Side-chain replacements in a minibinder designed against a bacterial PadR family transcriptional regulator

Sequence of the target, a PadR family transcriptional regulator: MEDLERQLKRGTLEMILLHMLAEEPRYGYELVSQLDERTGGAFSMKEGTLYPVLYRLEDRGLIEAEWSQPQRGVPRKYYRRTDAGTRHLEELRAQWSAFVDSVERLLASSGPARASDRSD

Starting sequence of the 84-residue minibinder: MARRRRELTPEEVDRIVDRYADAFRGIAERMKDFEQFDDLQRQFVRKIEEEEELDEDEKDRVRDALHEEEDKVMRALEERRRRR

In silico complex, binder last:
């Protein structure tokens, strides 16, 4: 029903967005464009996929928003990461690194593993 | 078979997508500033999260349709404000 690539994108999107929003304030279309460009298409997605994640991050105080007021054109909603968002990103990156490390150790295992490797 | 909800046909999903999009558009067309569209979109996203008959891919389809409708109504509002 849902493939691994799609599941991984959903599971990492909060971490990725929090990272990108530290660099500078960004709006939704810009985030989509940057994700596609910087990953060579690996993180290609529509804005509709991003907005639920952005709303959750905003509701939790991890990012905040500001509307531009141009003389012409549609106003843009810019997001930026808060201090709480920075701390949350650090936690997410640690969790991600620990998870990836555990998976890689299991995949590299070639027989009965020492119990100390799992209990370290 | 352990199912929490029945499987929907493609036609049933299409009708649900259209229903959400139509409901969003009908409310959004009466709005007068861009922040109101954001509030409305948040409300619909919350409704979709609670929708037990849709799986995650189907919810994505609804959310994408809502984003497309929001773009349309935002463009229409910008044009009306430009013409006054």
């Amino acid at each position: 029903m849902e493939d691994l690539e799609r599941q991984l994108k959903r599971g990492t999107l909060e971490m990725i967005l929090l990272h990108m929003l530290a660099e500078e304030p960004r709006y939704g279309y810009e985030l989509v464009s940057q994700l596609d460009e910087r990953t060579g298409g690996a993180f290609s997605m529509k804005e509709g996929t991003l907005y639920p994640v952005l709303y959750r991050l905003e509701d939790r105080g991890l990012i905040e928003a500001e509307w531009s007021q141009p003389q012409r054109g549609v106003p843009r909603k810019y997001y930026r990461r808060t201090d709480a968002g920075t701390r949350h990103l650090e936690e997410l990156r640690a969790q991600w690194s620990a998870f990836v490390d555990s998976v890689e150790r299991l995949l590299a295992s070639s027989g009965p593993a020492r119990a100390s490797d799992r209990s370290d | 078979m352990a199912r929490r909800r029945r499987e929907l046909t493609p036609e049933e999903v299409d009708r649900i997508v259209d229903r959400y999009a139509d409901a969003f558009r009908g409310i959004a067309e009466r709005m007068k500033d861009f922040e109101q569209f954001d509030d409305l979109q948040r409300q619909f996203v919350r409704k979709i999260e609670e929708e037990e008959e849709l799986d995650e891919d189907e919810k994505d389809r609804v959310r994408d349709a809502l984003h497309e409708e929001e773009d349309k109504v935002m463009r229409a509002l910008e044009e009306r404000r430009r013409r006054r």

All structures and outcomes were computed rather than measured, with the effect of each replacement inferred from a prediction of the complex.

(1) The double replacement E35L/D38Y, in helix 2 of the binder, gave a far lower predicted affinity than the starting design. The binder's Asp38 had rested against the target's strand residues Trp67 and Lys77, forming a salt bridge with the lysine, whereas Glu35 only grazed Trp67. The variant could not be placed reliably on the target. Trading a small, paired carboxylate for a bulky neutral ring was a plausible cause, but the two replacements were not separated.

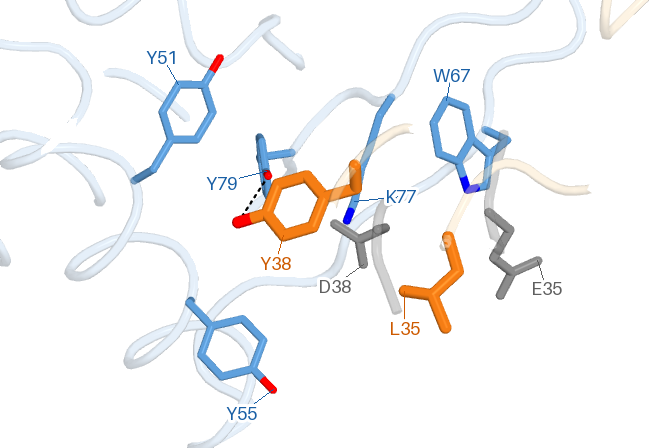
The E35L/D38Y site near target Tyr55, Trp67 and Lys77, with old side chains in gray, new ones in orange and target residues in blue. Throughout, dashed lines are the polar contacts of just the one model drawn; some don't hold up in repeat predictions, and the text doesn't count them.

(2) With R42K, also in helix 2, the modelled interface deteriorated sharply. The binder's Arg42 had lain against target Tyr55 and formed salt bridges with Glu58 and Asp59 on the same target helix. Lysine preserved the charge, yet no dependable binding arrangement emerged. This suggested that the site favored arginine's longer reach and flat guanidinium group.

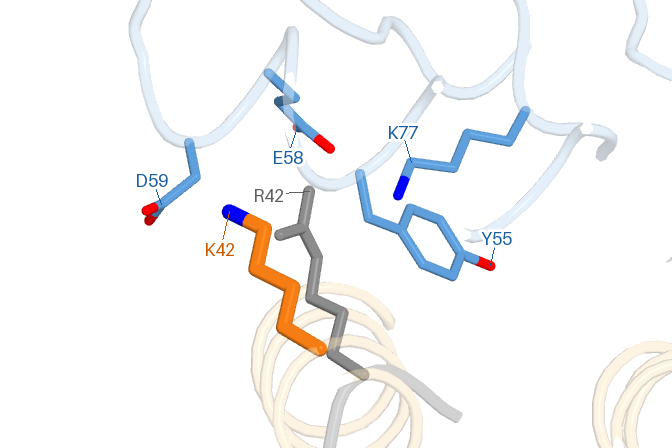
R42K beside target Tyr55, Glu58, Asp59 and Lys77.

(3) E78Y, in binder helix 3, left predicted affinity essentially unchanged. Like the glutamate, the tyrosine touched the target's loop residue Gly73 and hydrogen-bonded to its backbone, and it also reached target Val74. The position apparently tolerated a ring without profiting from it, and the starting design remained the best design so far.

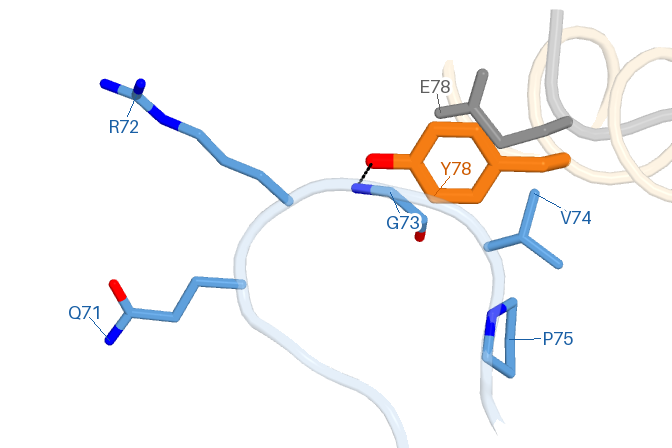
E78Y at the target segment from Gln71 to Pro75.

(4) Predicted affinity was lower after R75G in helix 3. The binder's Arg75 had leaned on target Val74, and without it the position of the binder became uncertain. Glycine both removes a side chain and tends to destabilize helices, and either effect could have been responsible.

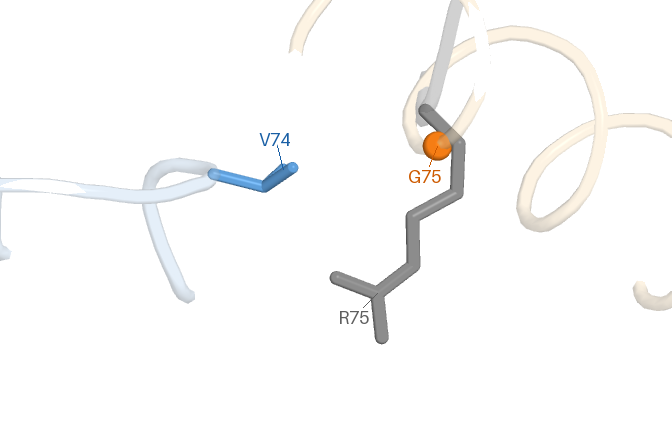
R75G next to target Val74.

(5) R42M caused a large deterioration of the modelled interface, and the prediction offered no trustworthy complex. Methionine could in principle still cover target Tyr55, but it has no charge to pair with target Glu58 and Asp59. Together with the lysine variant, this implied that neither a positive charge nor a long hydrophobic chain alone could stand in for arginine.

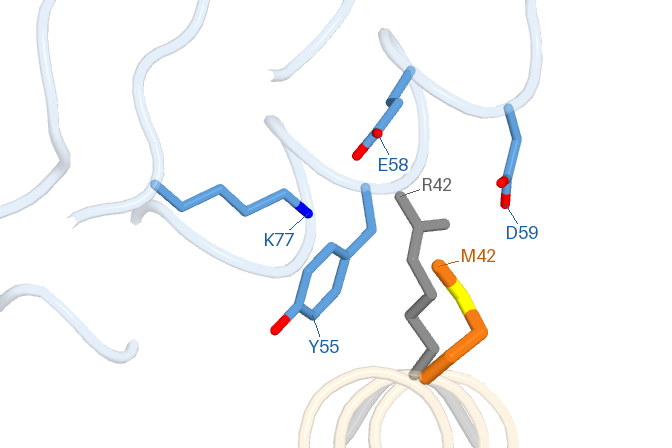
R42M, with the variant laid onto the earlier design's pose, near target Tyr55, Glu58, Asp59 and Lys77.

(6) R63W, in helix 3, lowered predicted affinity. The binder's Arg63 had sat against Pro52 on a target helix. Aromatic rings often pack well on proline, but this variant had no well-defined placement from which to read new contacts. The large indole may have fitted poorly in the available space.

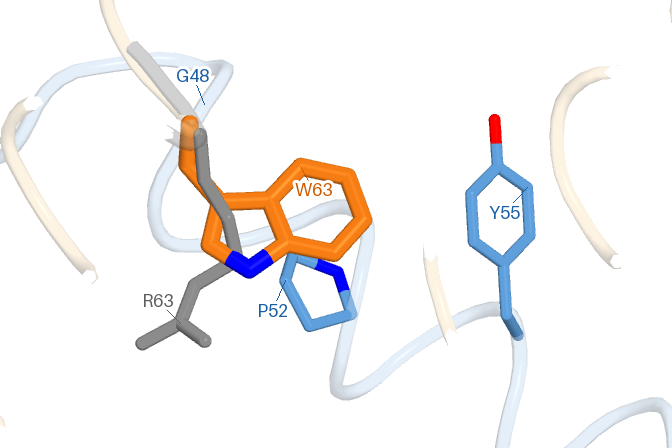
R63W, with the variant superposed on the earlier design's pose, near target Gly48, Pro52 and Tyr55.

(7) The modelled interface also deteriorated with D57M in helix 3. The binder's Asp57 had made a salt bridge with Arg6, in a helix near the target's amino terminus. Methionine could not supply that pairing, which probably contributed to the uncertain docking of the variant.

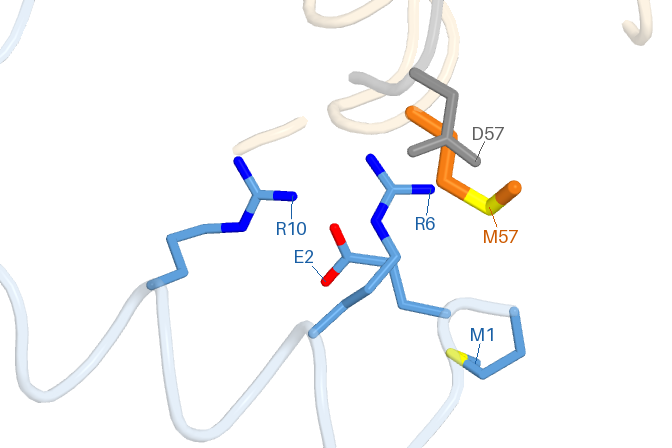
D57M near target Met1, Glu2, Arg6 and Arg10.

(8) For E56K, at the neighboring binder position, predicted affinity was much lower. Glu56 had been paired with target Arg10, and the lysine variant found no convincing position on the target. Reversing the charge presumably turned attraction into repulsion. Both acids in this part of helix 3 thus appeared to complement the target's arginines.

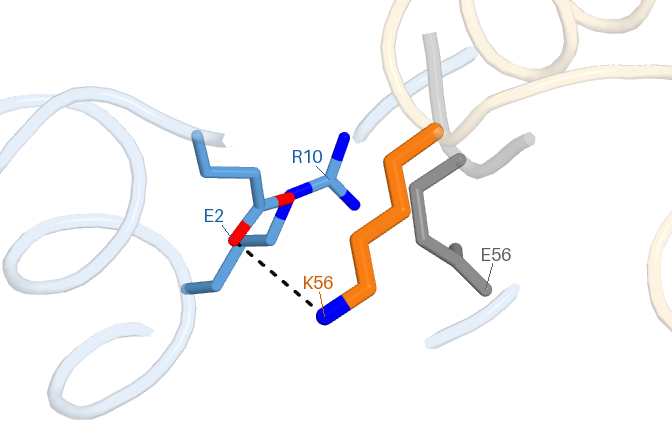
E56K with target Glu2 and Arg10.

(9) D64N, in helix 3, improved the modelled interface. The binder's Asp64 had merely rested on target Lys46. Asparagine kept that contact, settled against target Gly48, and hydrogen-bonded to the Gly48 backbone and to target Thr49, which the binder's Asp60 now touched as well. An amide can donate as well as accept hydrogen bonds, which probably suited this polar patch better than a carboxylate did. The variant became the best design so far.

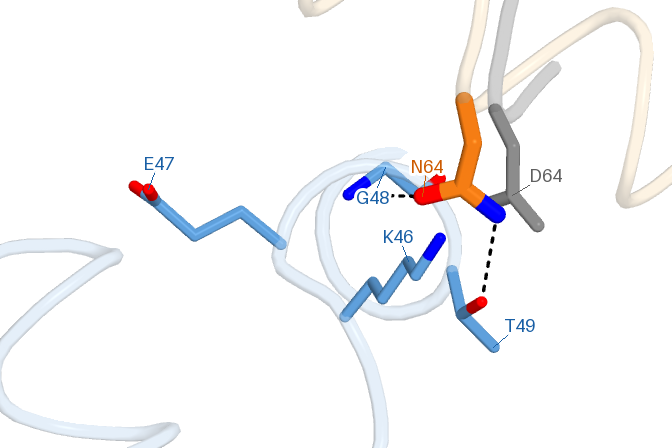
D64N against target Lys46, Glu47, Gly48 and Thr49.

(10) Adding M74Y, in helix 3, resulted in lower predicted affinity. The binder's Met74 had packed against target Val74, but the tyrosine only brushed target Val74, Pro75 and Arg76. Hydrogen bonds from the binder's Asp60 and Asn64 to target Thr49 also disappeared. A rigid ring may have followed the loop less closely than flexible methionine, shifting the helix. Met74 was retained.

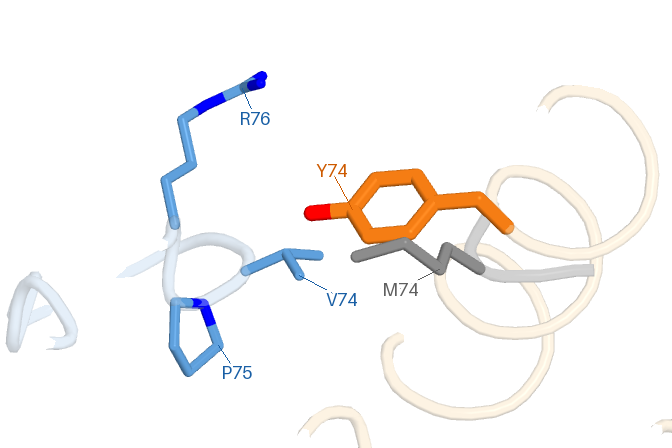
M74Y beside target Val74, Pro75 and Arg76.

(11) The combination D38F/M74Q made the modelled interface deteriorate severely, and the binder's location could no longer be resolved. Phenylalanine removed the charge that had paired with target Lys77, while glutamine put a polar group where methionine had met target Val74. This second aromatic replacement at position 38 was consistent with a need for aspartate, although again the effect was not isolated.

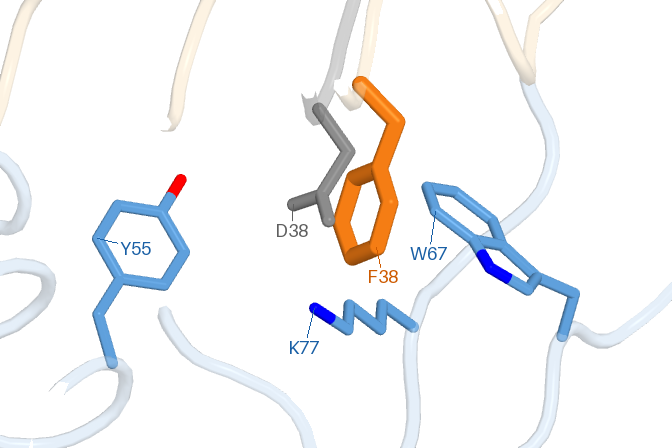
D38F, with the variant laid onto the earlier design's pose, near target Tyr55, Trp67 and Lys77.

(12) Q41H, in helix 2, made no appreciable difference to predicted affinity. The binder's Gln41 had lain against target Tyr55. Histidine did the same, hydrogen-bonded to it and also reached target Tyr51. Either polar side chain seemed adequate beside these rings, and the extra contacts brought no evident benefit, so Gln41 was kept.

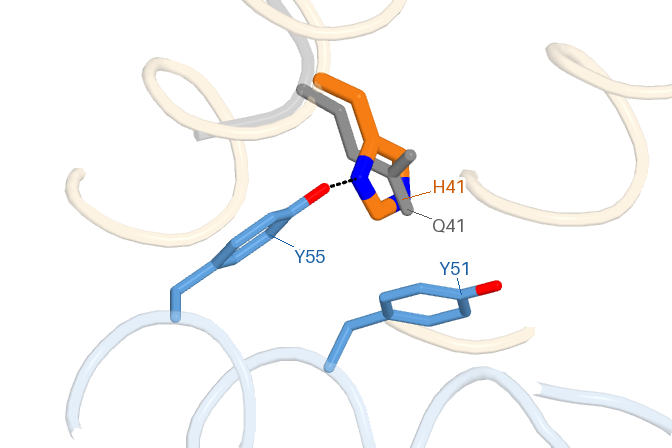
Q41H with target Tyr51 and Tyr55.

(13) With R63F/E70F, both in helix 3, the modelled interface improved greatly. The binder's Phe63 took over the contact with target Pro52, while position 70 had no persistent contact with the target before or after. Elsewhere, binder Asp38 came to rest on target Tyr55 and binder Asp57 gained a salt bridge with target Arg10, although hydrogen bonds from Asp60 to target Thr49 and from His67 to target Glu47 were lost. A phenyl ring may have fitted the proline where the larger tryptophan had not, but Phe70 could equally have acted through the binder's own structure. Both replacements joined D64N in the best design so far.

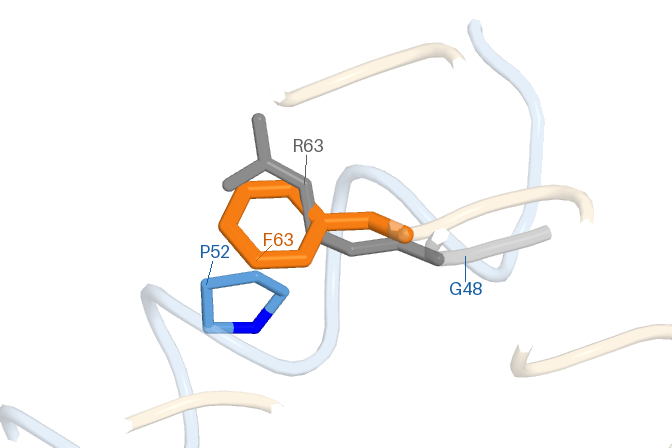
R63F beside target Gly48 and Pro52.

(14) Predicted affinity was far lower for N64H/E78D. The binder's Asn64 had been hydrogen-bonded to target Thr49 and to the backbones of Gly48 and Thr49, whereas histidine retained only the contact with target Lys46. The shorter Asp78 scarcely reached target Val74, on which Glu78 had rested, and helix 2 lost packing on target Trp67 and Tyr55. The broken hydrogen bonds were a likely cause, though a contribution from E78D could not be excluded.

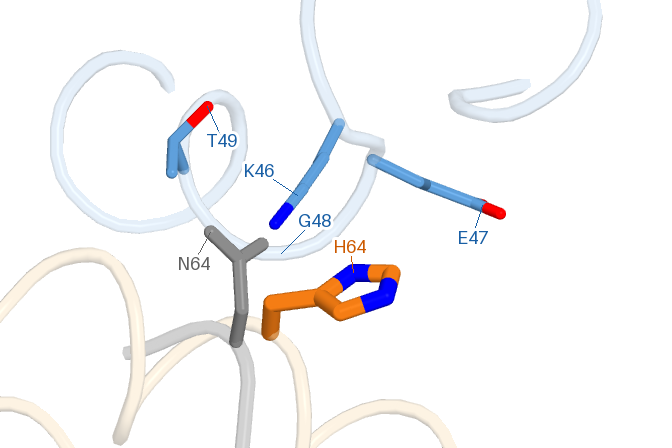
N64H near target Lys46, Glu47, Gly48 and Thr49.

(15) N64G on its own brought a large deterioration of the modelled interface. Glycine made only a glancing contact with target Gly48 and none of the asparagine's hydrogen bonds, and it may also have loosened helix 3. The binder's His67 regained its hydrogen bond to target Glu47, evidently without compensating. Compared with aspartate, histidine and glycine, asparagine appeared to offer the most suitable size and hydrogen-bonding pattern.

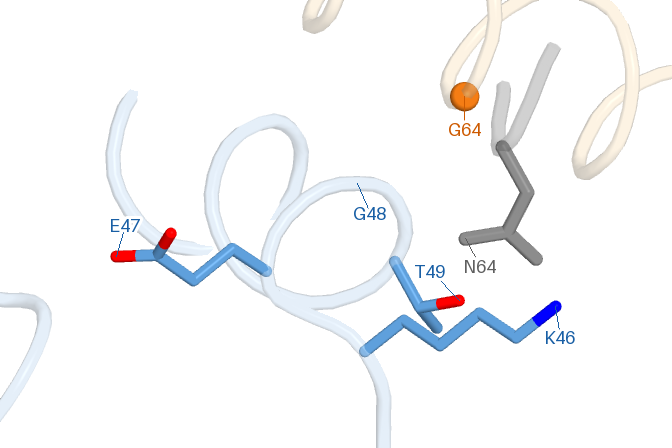
N64G at the target stretch from Lys46 to Thr49.

(16) H67F, in helix 3, gave lower predicted affinity. The binder's His67 had contacted target Glu47, Gly48 and Tyr51. Phenylalanine kept the glycine and tyrosine contacts but exchanged Glu47 for target Pro52. A polar ring was probably the better neighbor for the target's carboxylate, even though histidine was not hydrogen-bonded to it in the best design so far.

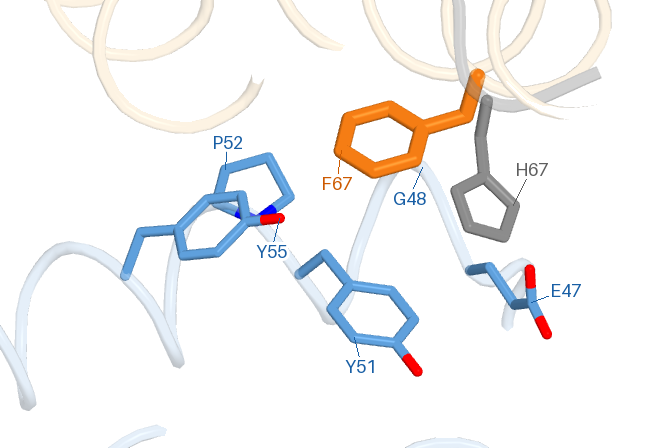
H67F among target Glu47, Gly48, Tyr51, Pro52 and Tyr55.

(17) The modelled interface held roughly steady with V45A in helix 2. The binder's Val45 had touched target Pro52 and Tyr55, whereas alanine reached only the tyrosine, and binder Asn64 lost its hydrogen bond to the target's Thr49 backbone. A small hydrophobic side chain seemed sufficient here, but with nothing gained, Val45 stayed.

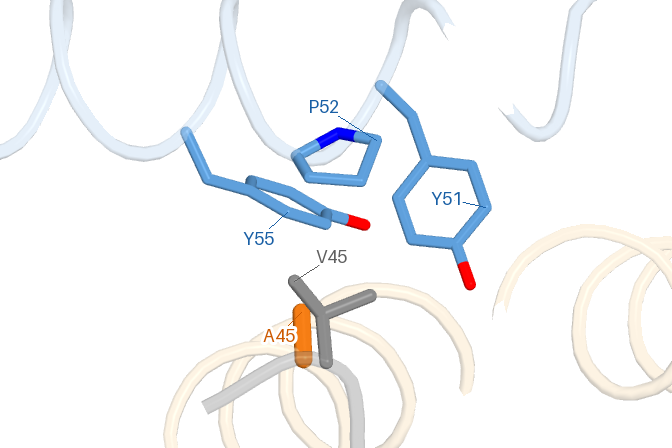
V45A near target Tyr51, Pro52 and Tyr55.

(18) Predicted affinity was higher with F34Y in helix 2. The tyrosine preserved the phenylalanine's packing on target Trp67 and Pro75 and added a hydrogen bond to the target's loop residue Gln69. The bond between binder His67 and target Glu47 also returned. The hydroxyl group most likely helped by finding a polar partner without disturbing the ring's fit. F34Y was carried into the best design so far.

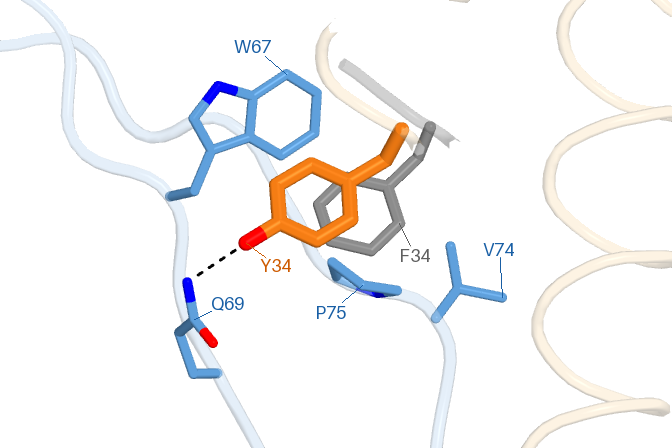
F34Y with target Trp67, Gln69, Val74 and Pro75.

(19) After E35P/R42K, the modelled interface deteriorated. Proline still touched target Trp67, as Glu35 had, and lysine kept both the Tyr55 contact and the salt bridges with target Glu58 and Asp59. However, the binder lost the hydrogen bonds from Tyr34 to target Gln69 and from the Asp38 backbone to target Tyr55, along with the packing of Gln41 on that tyrosine. Proline may have distorted helix 2, but R42K had been unfavorable alone, so neither could be singled out. Both were discarded.

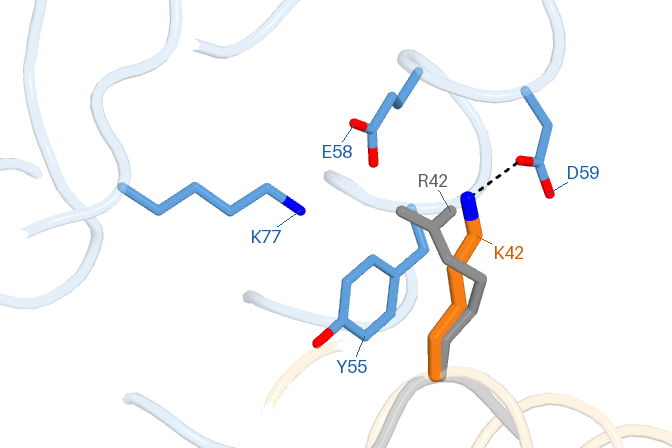
R42K with target Tyr55, Glu58, Asp59 and Lys77.

The best design overall carried F34Y/R63F/D64N/E70F. Its complex was modelled with confidence, and its predicted affinity was far higher than that of the starting design.

Final sequence: MARRRRELTPEEVDRIVDRYADAFRGIAERMKDYEQFDDLQRQFVRKIEEEEELDEDEKDRVFNALHEEFDKVMRALEERRRRR

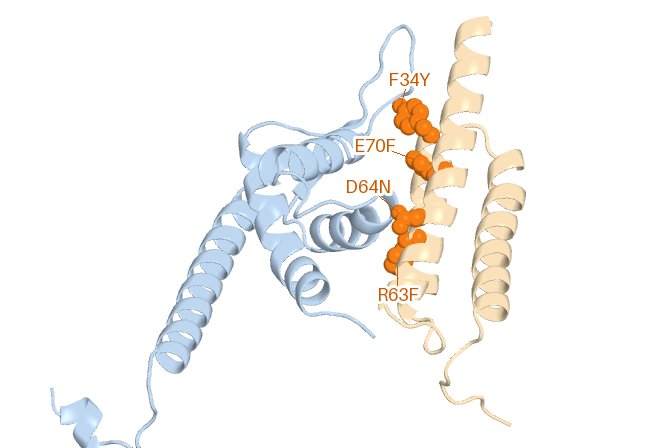
The whole final complex, with the target in pale blue, the binder in pale orange and the side chains that differ from the start as orange spheres.

On binder helix 2, the predictions favored tyrosine at position 34, packing on target Trp67 and Pro75 and bonding to Gln69, and arginine at 42, lying on target Tyr55 and pairing with Glu58 and Asp59. Aspartate at 38, opposite target Lys77, also appeared important, although it was only ever replaced together with another residue.

On helix 3, they favored acids at positions 56 and 57 for target Arg6 and Arg10, asparagine at 64 for target Gly48 and Thr49, and histidine at 67 beside target Glu47. Methionine at 74 was preferred to tyrosine against the target's Val74 loop. Phenylalanines at 63 and 70 were favored as a pair, with only the first in steady contact with the target, at Pro52. Binder positions 41, 45 and 78 were more permissive, accepting histidine, alanine and tyrosine respectively.

The predictions argued against removing or reversing the charges that paired with the target, against lysine as a substitute for Arg42, and against glycine at binder positions 64 and 75. Added bulk was no general remedy, since tryptophan at 63, phenylalanine at 67 and tyrosine at 74 each lowered predicted affinity. The individual replacements they favored were modest ones, which kept the shape of a side chain and gave it a hydrogen bond to the target.